A nanobody against a Knr4/Smi1-like domain

The surface covered by this nanobody lay on a Knr4/Smi1-like domain-containing protein from Enterobacteriaceae. It consisted of a hydrophobic patch, formed largely by β-strands, and an acidic border of aspartates and glutamates. None of the binders was made or assayed, and all structures and effects on binding were computed predictions.

Target sequence: MQHIIVDSEIGLTQEDFVELEKKFNWKFPKTFKEFYLNNNGGELADEYADNDFLLSGFIPFKYGSAPIERTYKDLVDDFPELKDFVPFADDQGGNCFLISMRKKDYGKVYIWLMDEKELAFVIDSFDALINEIE

Starting nanobody: EVQLQASGGGLVQAGGSLRLSCAASGSLSGSVTLAWYRQSPGKERELVAKSMRRIIYYADSVKGRFTISNDAAKNTVDLQMNSLKPEDTAVYYCNAQTGGRRNRGGEPISVWGQGTQVTVSS

In silico complex, binder last:
């Protein structure tokens, strides 16, 4: 995990996550929070660039030019149907990986196809996604 | 440079099947996204099926009837179309896109094939 991500933003605290979850009424899976506490976003290292999901990088919370909070608001403003999904990563074609907050499929990972405006299923969990990249 | 050529179109009765094939002149191993689109007269081109490595998308209108596949050894991307309906009548286009990293200064390079006409009669 440590070697997979480069150029992370300023680190998050546990208190940052409490505030974020309260503000947005989000509840993230434990493995997702642990990942972001260790790596607040960043790019995939070169040796992982040719991964099975074409994932290019993780969007940081709080810091950076386009943190998850802003990306979420912009996405939902354009596509209200995405209100229960949280963007966390990009693919190499400009599409956005989302984690579901819906009760029926909580924690499942989707991708929003920006050009087509369509949602596609990716994998059952964030942990599964990370393990498949490694 | 990769060039694509689509084939397999034609006239078929409703309920029938067709297999479209998109042959590449260069290696598809550098291509990370393979897709089929279609365009009916007077309508915008729409995505039919897309393969992004492990992620596969189908439009709702074709789910369960169409299957996208690729064969690196044969250097093709295919679209198996079953249970065809008159509404599937369109020109079908294949597309291949190479990977790019935004931080590497590379933009994805998109290549389109010539279209192939599919006509489904009642």
């Amino acid at each position: 995990m440590q070697h997979i991500i480069v150029d992370s933003e300023i680190g998050l605290t546990q208190e940052d996550f409490v505030e974020l979850e309260k503000k947005f009424n989000w509840k993230f899976p434990k493995t997702f929070k642990e990942f972001y506490l260790n790596n607040n976003g960043g790019e995939l290292a070169d040796e992982y660039a040719d991964n099975d999901f074409l994932l290019s990088g993780f969007i940081p919370f709080k810091y950076g030019s386009a943190p998850i909070e802003r990306t979420y608001k912009d996405l939902v403003d354009d596509f209200p149907e995405l209100k229960d999904f949280v963007p966390f990563a990009d693919d190499q074609g400009g599409n956005c990986f989302l984690i579901s907050m819906r009760k029926k499929d909580y924690g499942k990972v989707y991708i929003w196809l920006m050009d087509e405006k369509e949602l596609a299923f990716v994998i059952d969990s964030f942990d599964a996604l990370i393990n498949e990249i490694e | 440079e990769v060039q694509l050529q689509a084939s397999g179109g034609g006239l078929v009765q409703a309920g029938g099947s067709l297999r479209l094939s998109c042959a590449a002149s260069g290696s598809l191993s550098g291509s990370v996204t393979l897709a089929w689109y279609r365009q009916s007269p007077g309508k915008e081109r729409e995505l039919v099926a897309k393969s992004m490595r492990r992620i596969i998308y189908y439009a709702d209108s074709v789910k369960g009837r169409f299957t996208i596949s690729n064969d690196a050894a044969k250097n093709t991307v295919d679209l198996q179309m079953n249970s065809l309906k008159p509404e599937d009548t369109a020109v079908y286009y294949c597309n291949a896109q190479t990977g790019g990293r935004r931080n590497r200064g590379g933009e994805p390079i998109s290549v389109w094939g010539q279209g192939t006409q599919v006509t489904v009669s009642s």

Residues were numbered sequentially along each chain, not by an antibody scheme. At the outset, CDR2 supplied much of the interface: its Met52, Ile55 and Tyr57 covered the hydrophobic patch, while its Lys50, Arg53 and Arg54 paired with target Glu116, Asp50 and Glu132, respectively. Each variant was built from, and compared with, the best design so far, called the incumbent.

Trial 1, T33V+R54I+I55V, ranked far worse than the starting design and was dropped. Binder Arg54 had formed a salt bridge with target Glu132, Ile55 had nestled among target Phe53, Phe97, Ile111 and Val122, and Thr33 in CDR1 had only grazed target Leu54. The variant could not be placed reliably. Losing a charge and shrinking a hydrophobic anchor were both plausible causes.

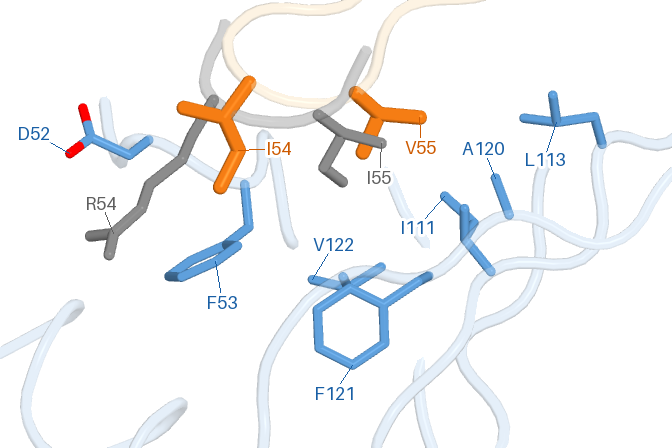
Binder mutations I55V and R54I, with old side chains in gray, new ones in orange, and target residues including Asp52, Phe53, Ile111 and Val122 in blue. These views use one predicted model apiece and draw its polar contacts as dashes; the text counts only contacts that most of the models share.

In trial 2, R54K+G100V ranked better and became the incumbent. Like the arginine, binder Lys54 made a backbone hydrogen bond to target Asp52, lay against Phe53 and paired with Glu132, but it added a salt bridge to Asp52. In CDR3, Val100 merely brushed target Gln92, as the glycine had, and Arg101 lost its packing against target Ala49. Sharing a lysine between neighboring carboxylates may have explained the gain, although neither mutation was tried alone.

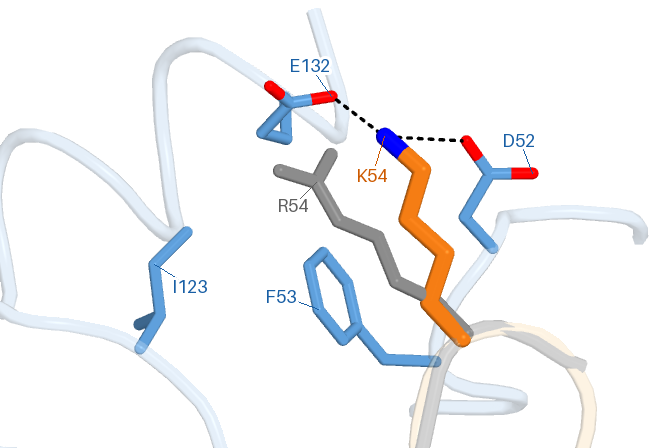
R54K beside target Asp52, Phe53, Ile123 and Glu132.

M52S+R101K, in trial 3, ranked far lower and was discarded. Binder Met52 had rested on target Ile111 and Leu113, whereas Arg101 had made only glancing contact with target Gln92. No dependable complex emerged. A small, polar serine probably covered the aliphatic surface poorly, though the lysine may also have contributed.

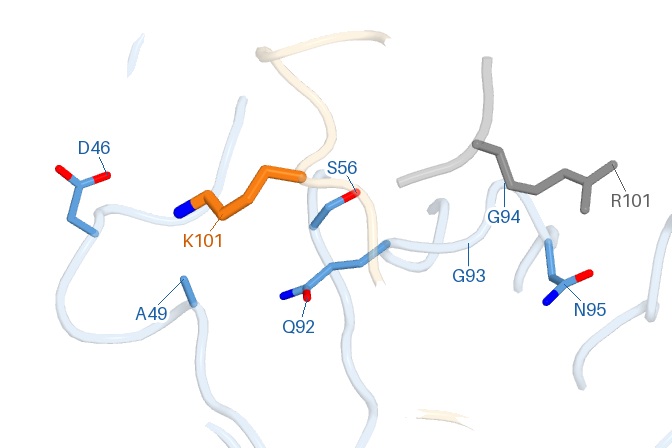
R101K, with the variant laid onto the earlier design's pose, near target Asp46, Ala49 and Gln92.

Trial 4 made the single mutation I55T, which ranked far worse and was not kept. Threonine retained the β-branch of isoleucine, but it was shorter and brought a hydroxyl to a position that had faced target Phe53, Phe97, Ile111 and Val122. The loss of a well-defined binding mode suggested that this cluster needed a nonpolar side chain of sufficient size.

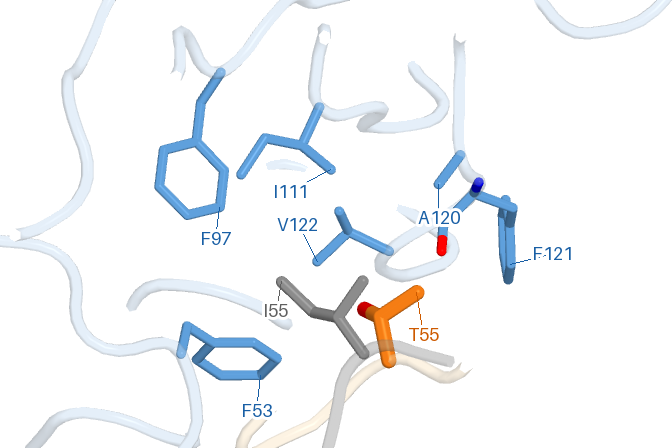
I55T, with the variant laid onto the earlier design's pose, among target Phe53, Phe97, Ile111 and Val122.

With K54V+Y57L+R101N, trial 5 ranked far below the incumbent. Valine could not reproduce the salt bridges of binder Lys54, and leucine lacked the ring and hydroxyl of Tyr57, which had lain across target Leu113, Glu118 and Ala120 and hydrogen-bonded to Glu118. Binder Arg101 had little contact to lose. The variant's placement was uncertain, and the three effects could not be separated.

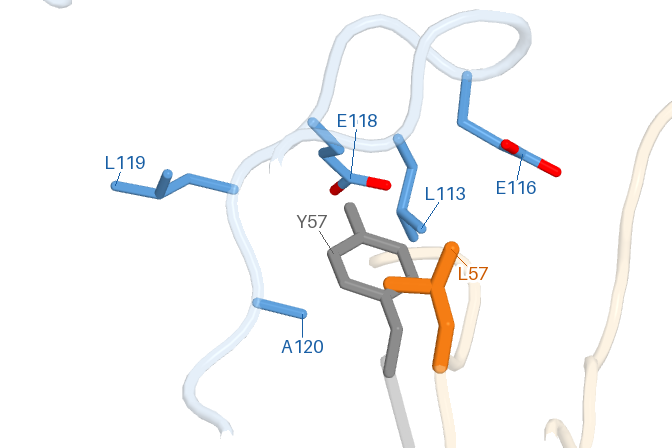
Y57L beside target Leu113, Glu118 and Ala120.

R53G ranked about the same in trial 6, so the incumbent stayed. Binder Arg53 had paired with target Asp50, hydrogen-bonded to the backbone of Asn51 and leaned on Asp52 and Leu54. Glycine kept only a faint touch on the latter two, while binder Arg102 gained packing against target Ser56. Either the arginine's contacts were worth little on balance, as is common for exposed ion pairs, or the new contact compensated.

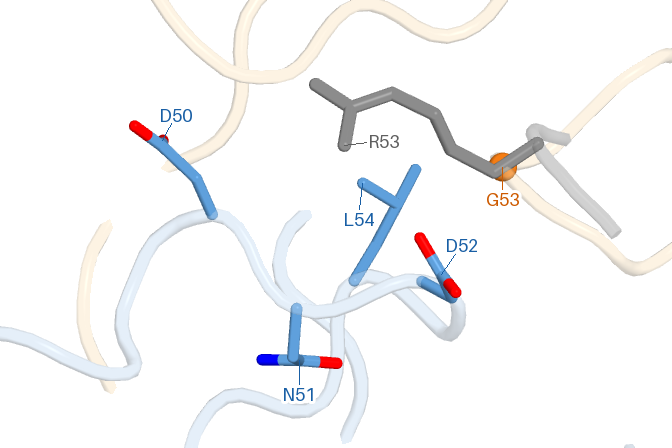
R53G beside target Asp50, Asn51, Asp52 and Leu54.

Trial 7 combined K50R+R53Y+R104H, ranked far worse and was set aside. Binder Lys50 and Arg53 had paired with target Glu116 and Asp50, while Arg104 in CDR3 had no lasting partner. The variant found no convincing orientation. Since glycine had been tolerated at binder position 53, lost charge there seemed an insufficient explanation; tyrosine's bulk or the larger cation at position 50 may have interfered.

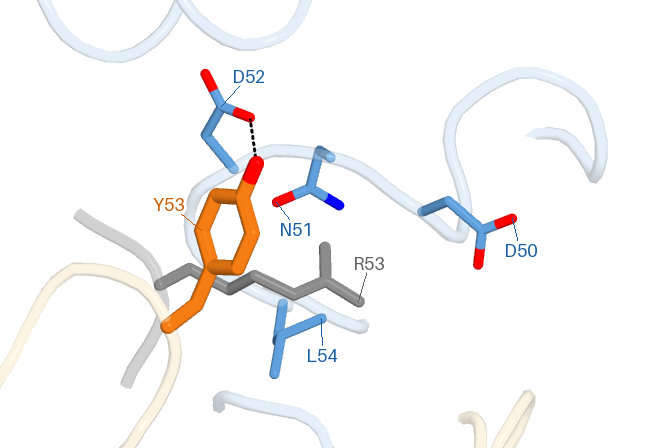
R53Y with target Asp50, Asn51, Asp52 and Leu54.

In trial 8, K54E+I55L+V100I ranked far lower, leaving the incumbent in place. No reliable complex was predicted. Glutamate at binder position 54 presumably repelled the lysine's former partners, target Asp52 and Glu132, and the different branching of Leu55 may have fitted the hydrophobic cluster less well. Binder Val100 had only skimmed target Gln92.

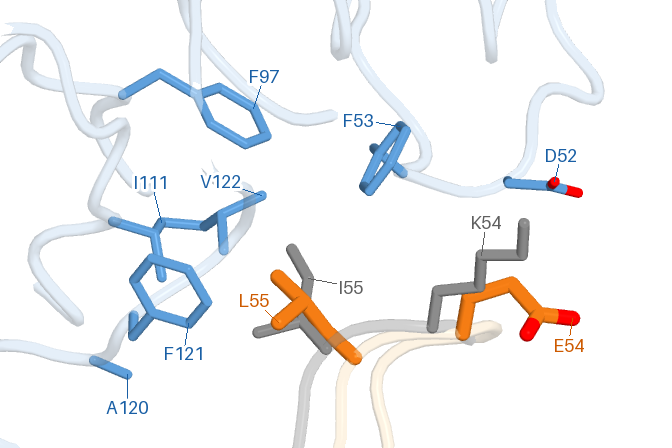
I55L and K54E near target Asp52, Phe53, Phe97, Ile111 and Val122.

K54P+G99T+R101N ranked far worse in trial 9 and was rejected. Binder Gly99 and Arg101 had scarcely reached target Gln92, but Lys54 had engaged target Asp52 through both backbone and side chain. Proline, which has no charge or amide hydrogen and restricts the backbone, was thus the likeliest reason that the variant lacked a settled position, though it was not isolated.

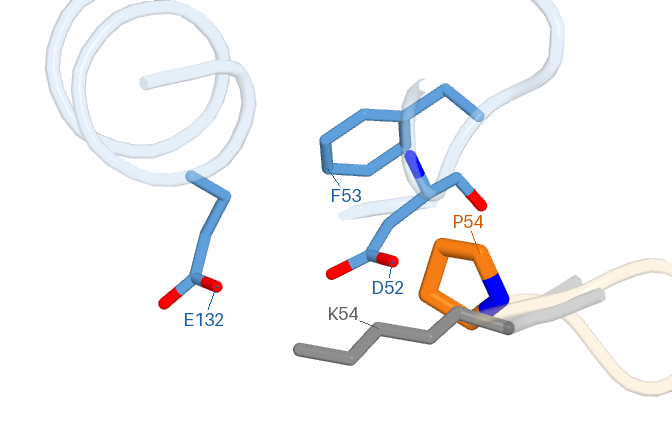
K54P beside target Asp52, Phe53 and Glu132.

Trial 10, R104L, ranked roughly level with the incumbent and was not adopted. Binder Arg104 had paired with target Asp46 in the starting design, but it made no persistent contact in the incumbent, and neither did leucine. Its charge appeared dispensable.

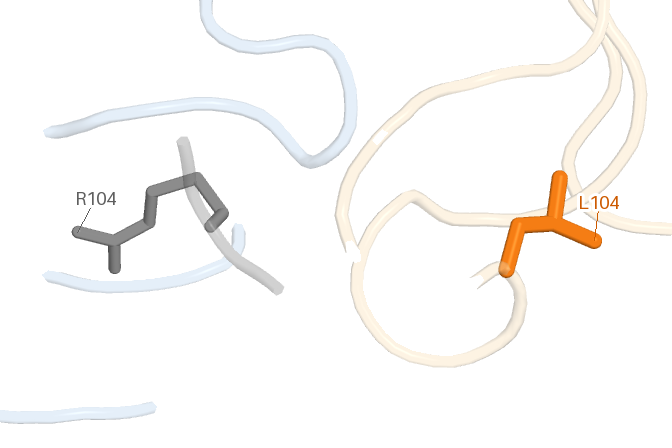
R104L, with the old binder laid onto the new pose and no target residue close enough to be drawn.

In trial 11, R53K+Y57F+G99L ranked higher, and all three mutations were carried forward. Binder Lys53 preserved the arginine's contacts and added a hydrogen bond to the backbone of target Asp50. Binder Phe57 gave up the hydrogen bond to target Glu118 but kept the ring's packing, and Leu99 settled against target Leu54 and Gln92, where glycine had offered almost nothing. Elsewhere, binder Ser31 gained a hydrogen bond to target Asp50, and binder Arg101 engaged target Gln92 and the backbone of Leu44. Added nonpolar contact and new hydrogen bonds could both have helped, so no single mutation could be credited.

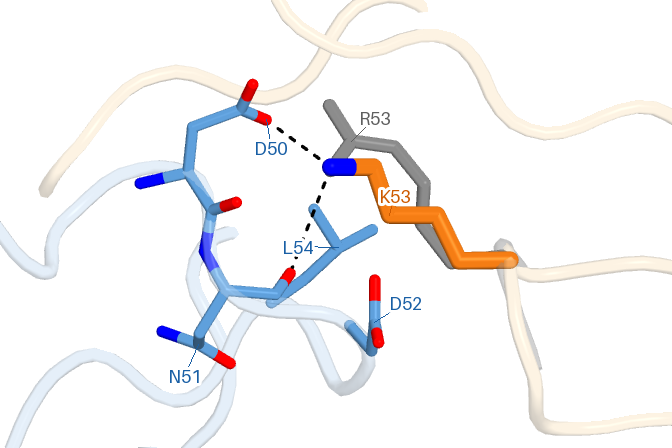
R53K beside target Asp50, Asn51, Asp52 and Leu54.

M52F+L99I, in trial 12, ranked far worse than the new incumbent and was dropped. Binder Met52 had lain against target Leu113, and binder Leu99 against target Leu54 and Gln92. The variant gave no trustworthy arrangement. A rigid ring may have crowded the space occupied by flexible methionine, or β-branching may have disturbed CDR3.

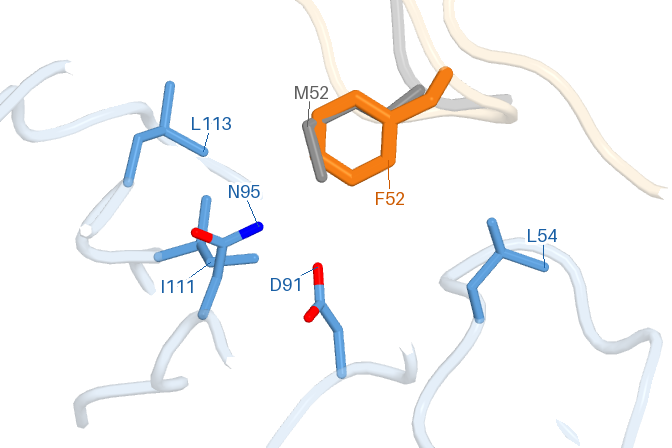
M52F among target Leu54, Asp91, Asn95, Ile111 and Leu113.

Trial 13, K50R+L99F, ranked lower and was not retained. Binder Arg50 still paired with target Glu116, and Phe99 extended the leucine's packing to target Gly93. However, binder Lys53 lost its hydrogen bond to the backbone of target Asn51, and binder Arg101 lost its bond to the backbone of target Leu44 and a salt bridge with Asp46. The larger side chains may have kept their own partners at the expense of other contacts.

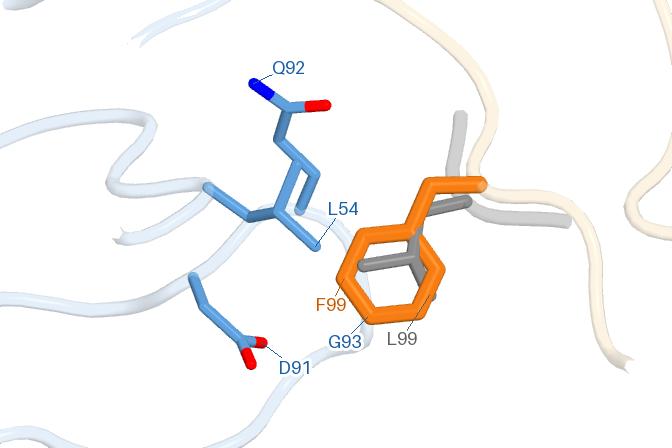
L99F beside target Leu54, Asp91, Gln92 and Gly93.

With S31N+F57L+R102G, trial 14 ranked far worse, and the incumbent stood. In CDR1, Asn31 hydrogen-bonded to the backbone of target Ala49 instead of to Asp50. Binder Leu57 touched target Leu113, Glu116 and Glu118 but no longer Ala120, and binder position 102 had no stable contact before or after. Binder Leu99 also lost its packing with target Leu54, and binder Arg101 its bond to target Leu44. Both variants carrying Leu57 had now fared poorly, suggesting a preference for a flat ring, although both carried other mutations.

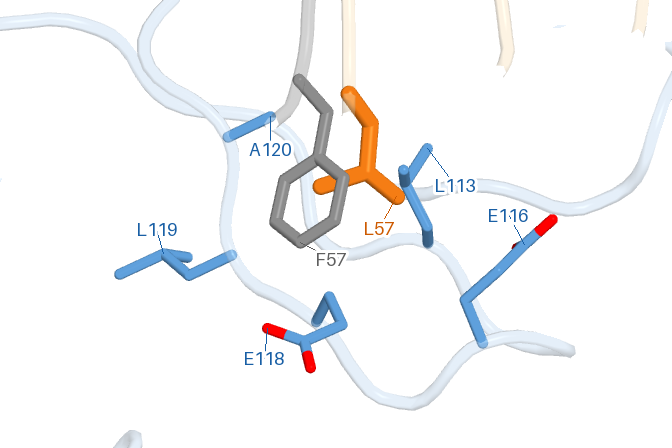
F57L beside target Leu113, Glu116, Glu118 and Ala120.

K50T alone ranked far lower in trial 15 and was discarded. The short, neutral threonine hardly reached target Glu116, and the salt bridge disappeared along with the hydrogen bond from framework Tyr37 to the same glutamate. The bonds from binder Ser31 and Arg101 to target Asp50 and Leu44 went too. Such scattered losses suggested that Lys50 helped to orient the whole nanobody.

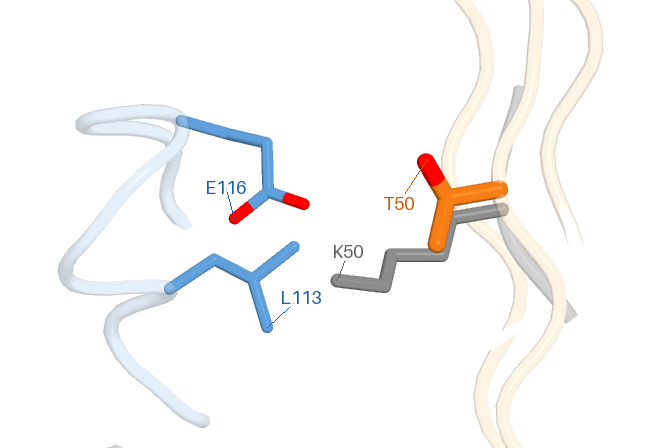
K50T beside target Leu113 and Glu116.

In trial 16, L34W ranked better and was kept. Neither leucine nor tryptophan at this CDR1 position made sustained contact with the target, so the contacts did not explain the gain. An effect on the nanobody's own packing was one possibility.

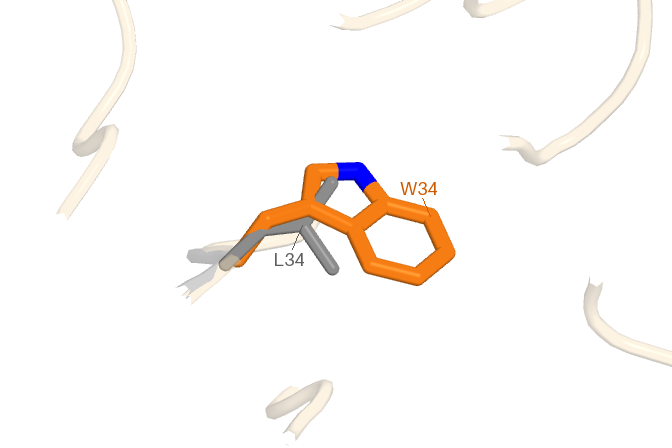
L34W, with no target residue close enough to be drawn.

The best design overall thus carried L34W+R53K+R54K+Y57F+G99L+G100V. It ranked far higher than the starting nanobody, although its interface was predicted with only moderate confidence.

Final nanobody: EVQLQASGGGLVQAGGSLRLSCAASGSLSGSVTWAWYRQSPGKERELVAKSMKKIIFYADSVKGRFTISNDAAKNTVDLQMNSLKPEDTAVYYCNAQTLVRRNRGGEPISVWGQGTQVTVSS

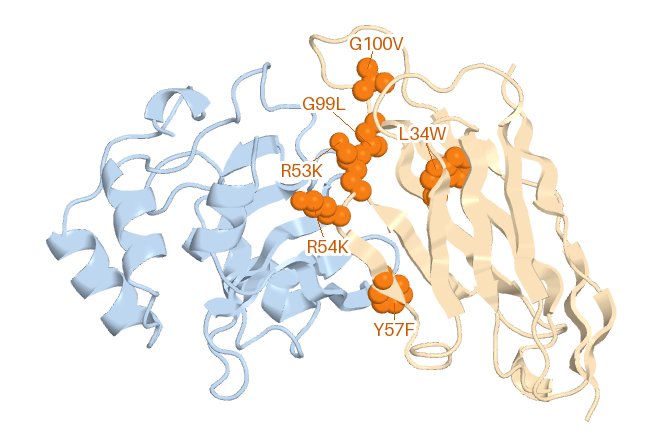
The whole final complex, with the target in pale blue, the binder in pale orange and the side chains that differ from the start as orange spheres.

Against this target, the predictions favored a CDR2 with a hydrophobic center and cationic edges. The clearest requirements, each supported by a single mutation, were binder Ile55 in the cluster of target Phe53, Phe97, Ile111 and Val122, and binder Lys50 opposite target Glu116. Combined mutations pointed less firmly to lysine at binder position 54 between target Asp52 and Glu132, methionine at 52 and an aromatic ring at 57 over target Leu113, and leucine at 99 against target Leu54 and Gln92. Tryptophan was preferred at binder position 34 without a steady target contact, while positions 53 and 104 could give up their charge. The predictions disfavored a smaller, polar residue at binder position 55 and a short, neutral one at 50 and, more tentatively, a neutral or acidic residue at 54, serine or phenylalanine at 52, leucine at 57 and arginine at 50.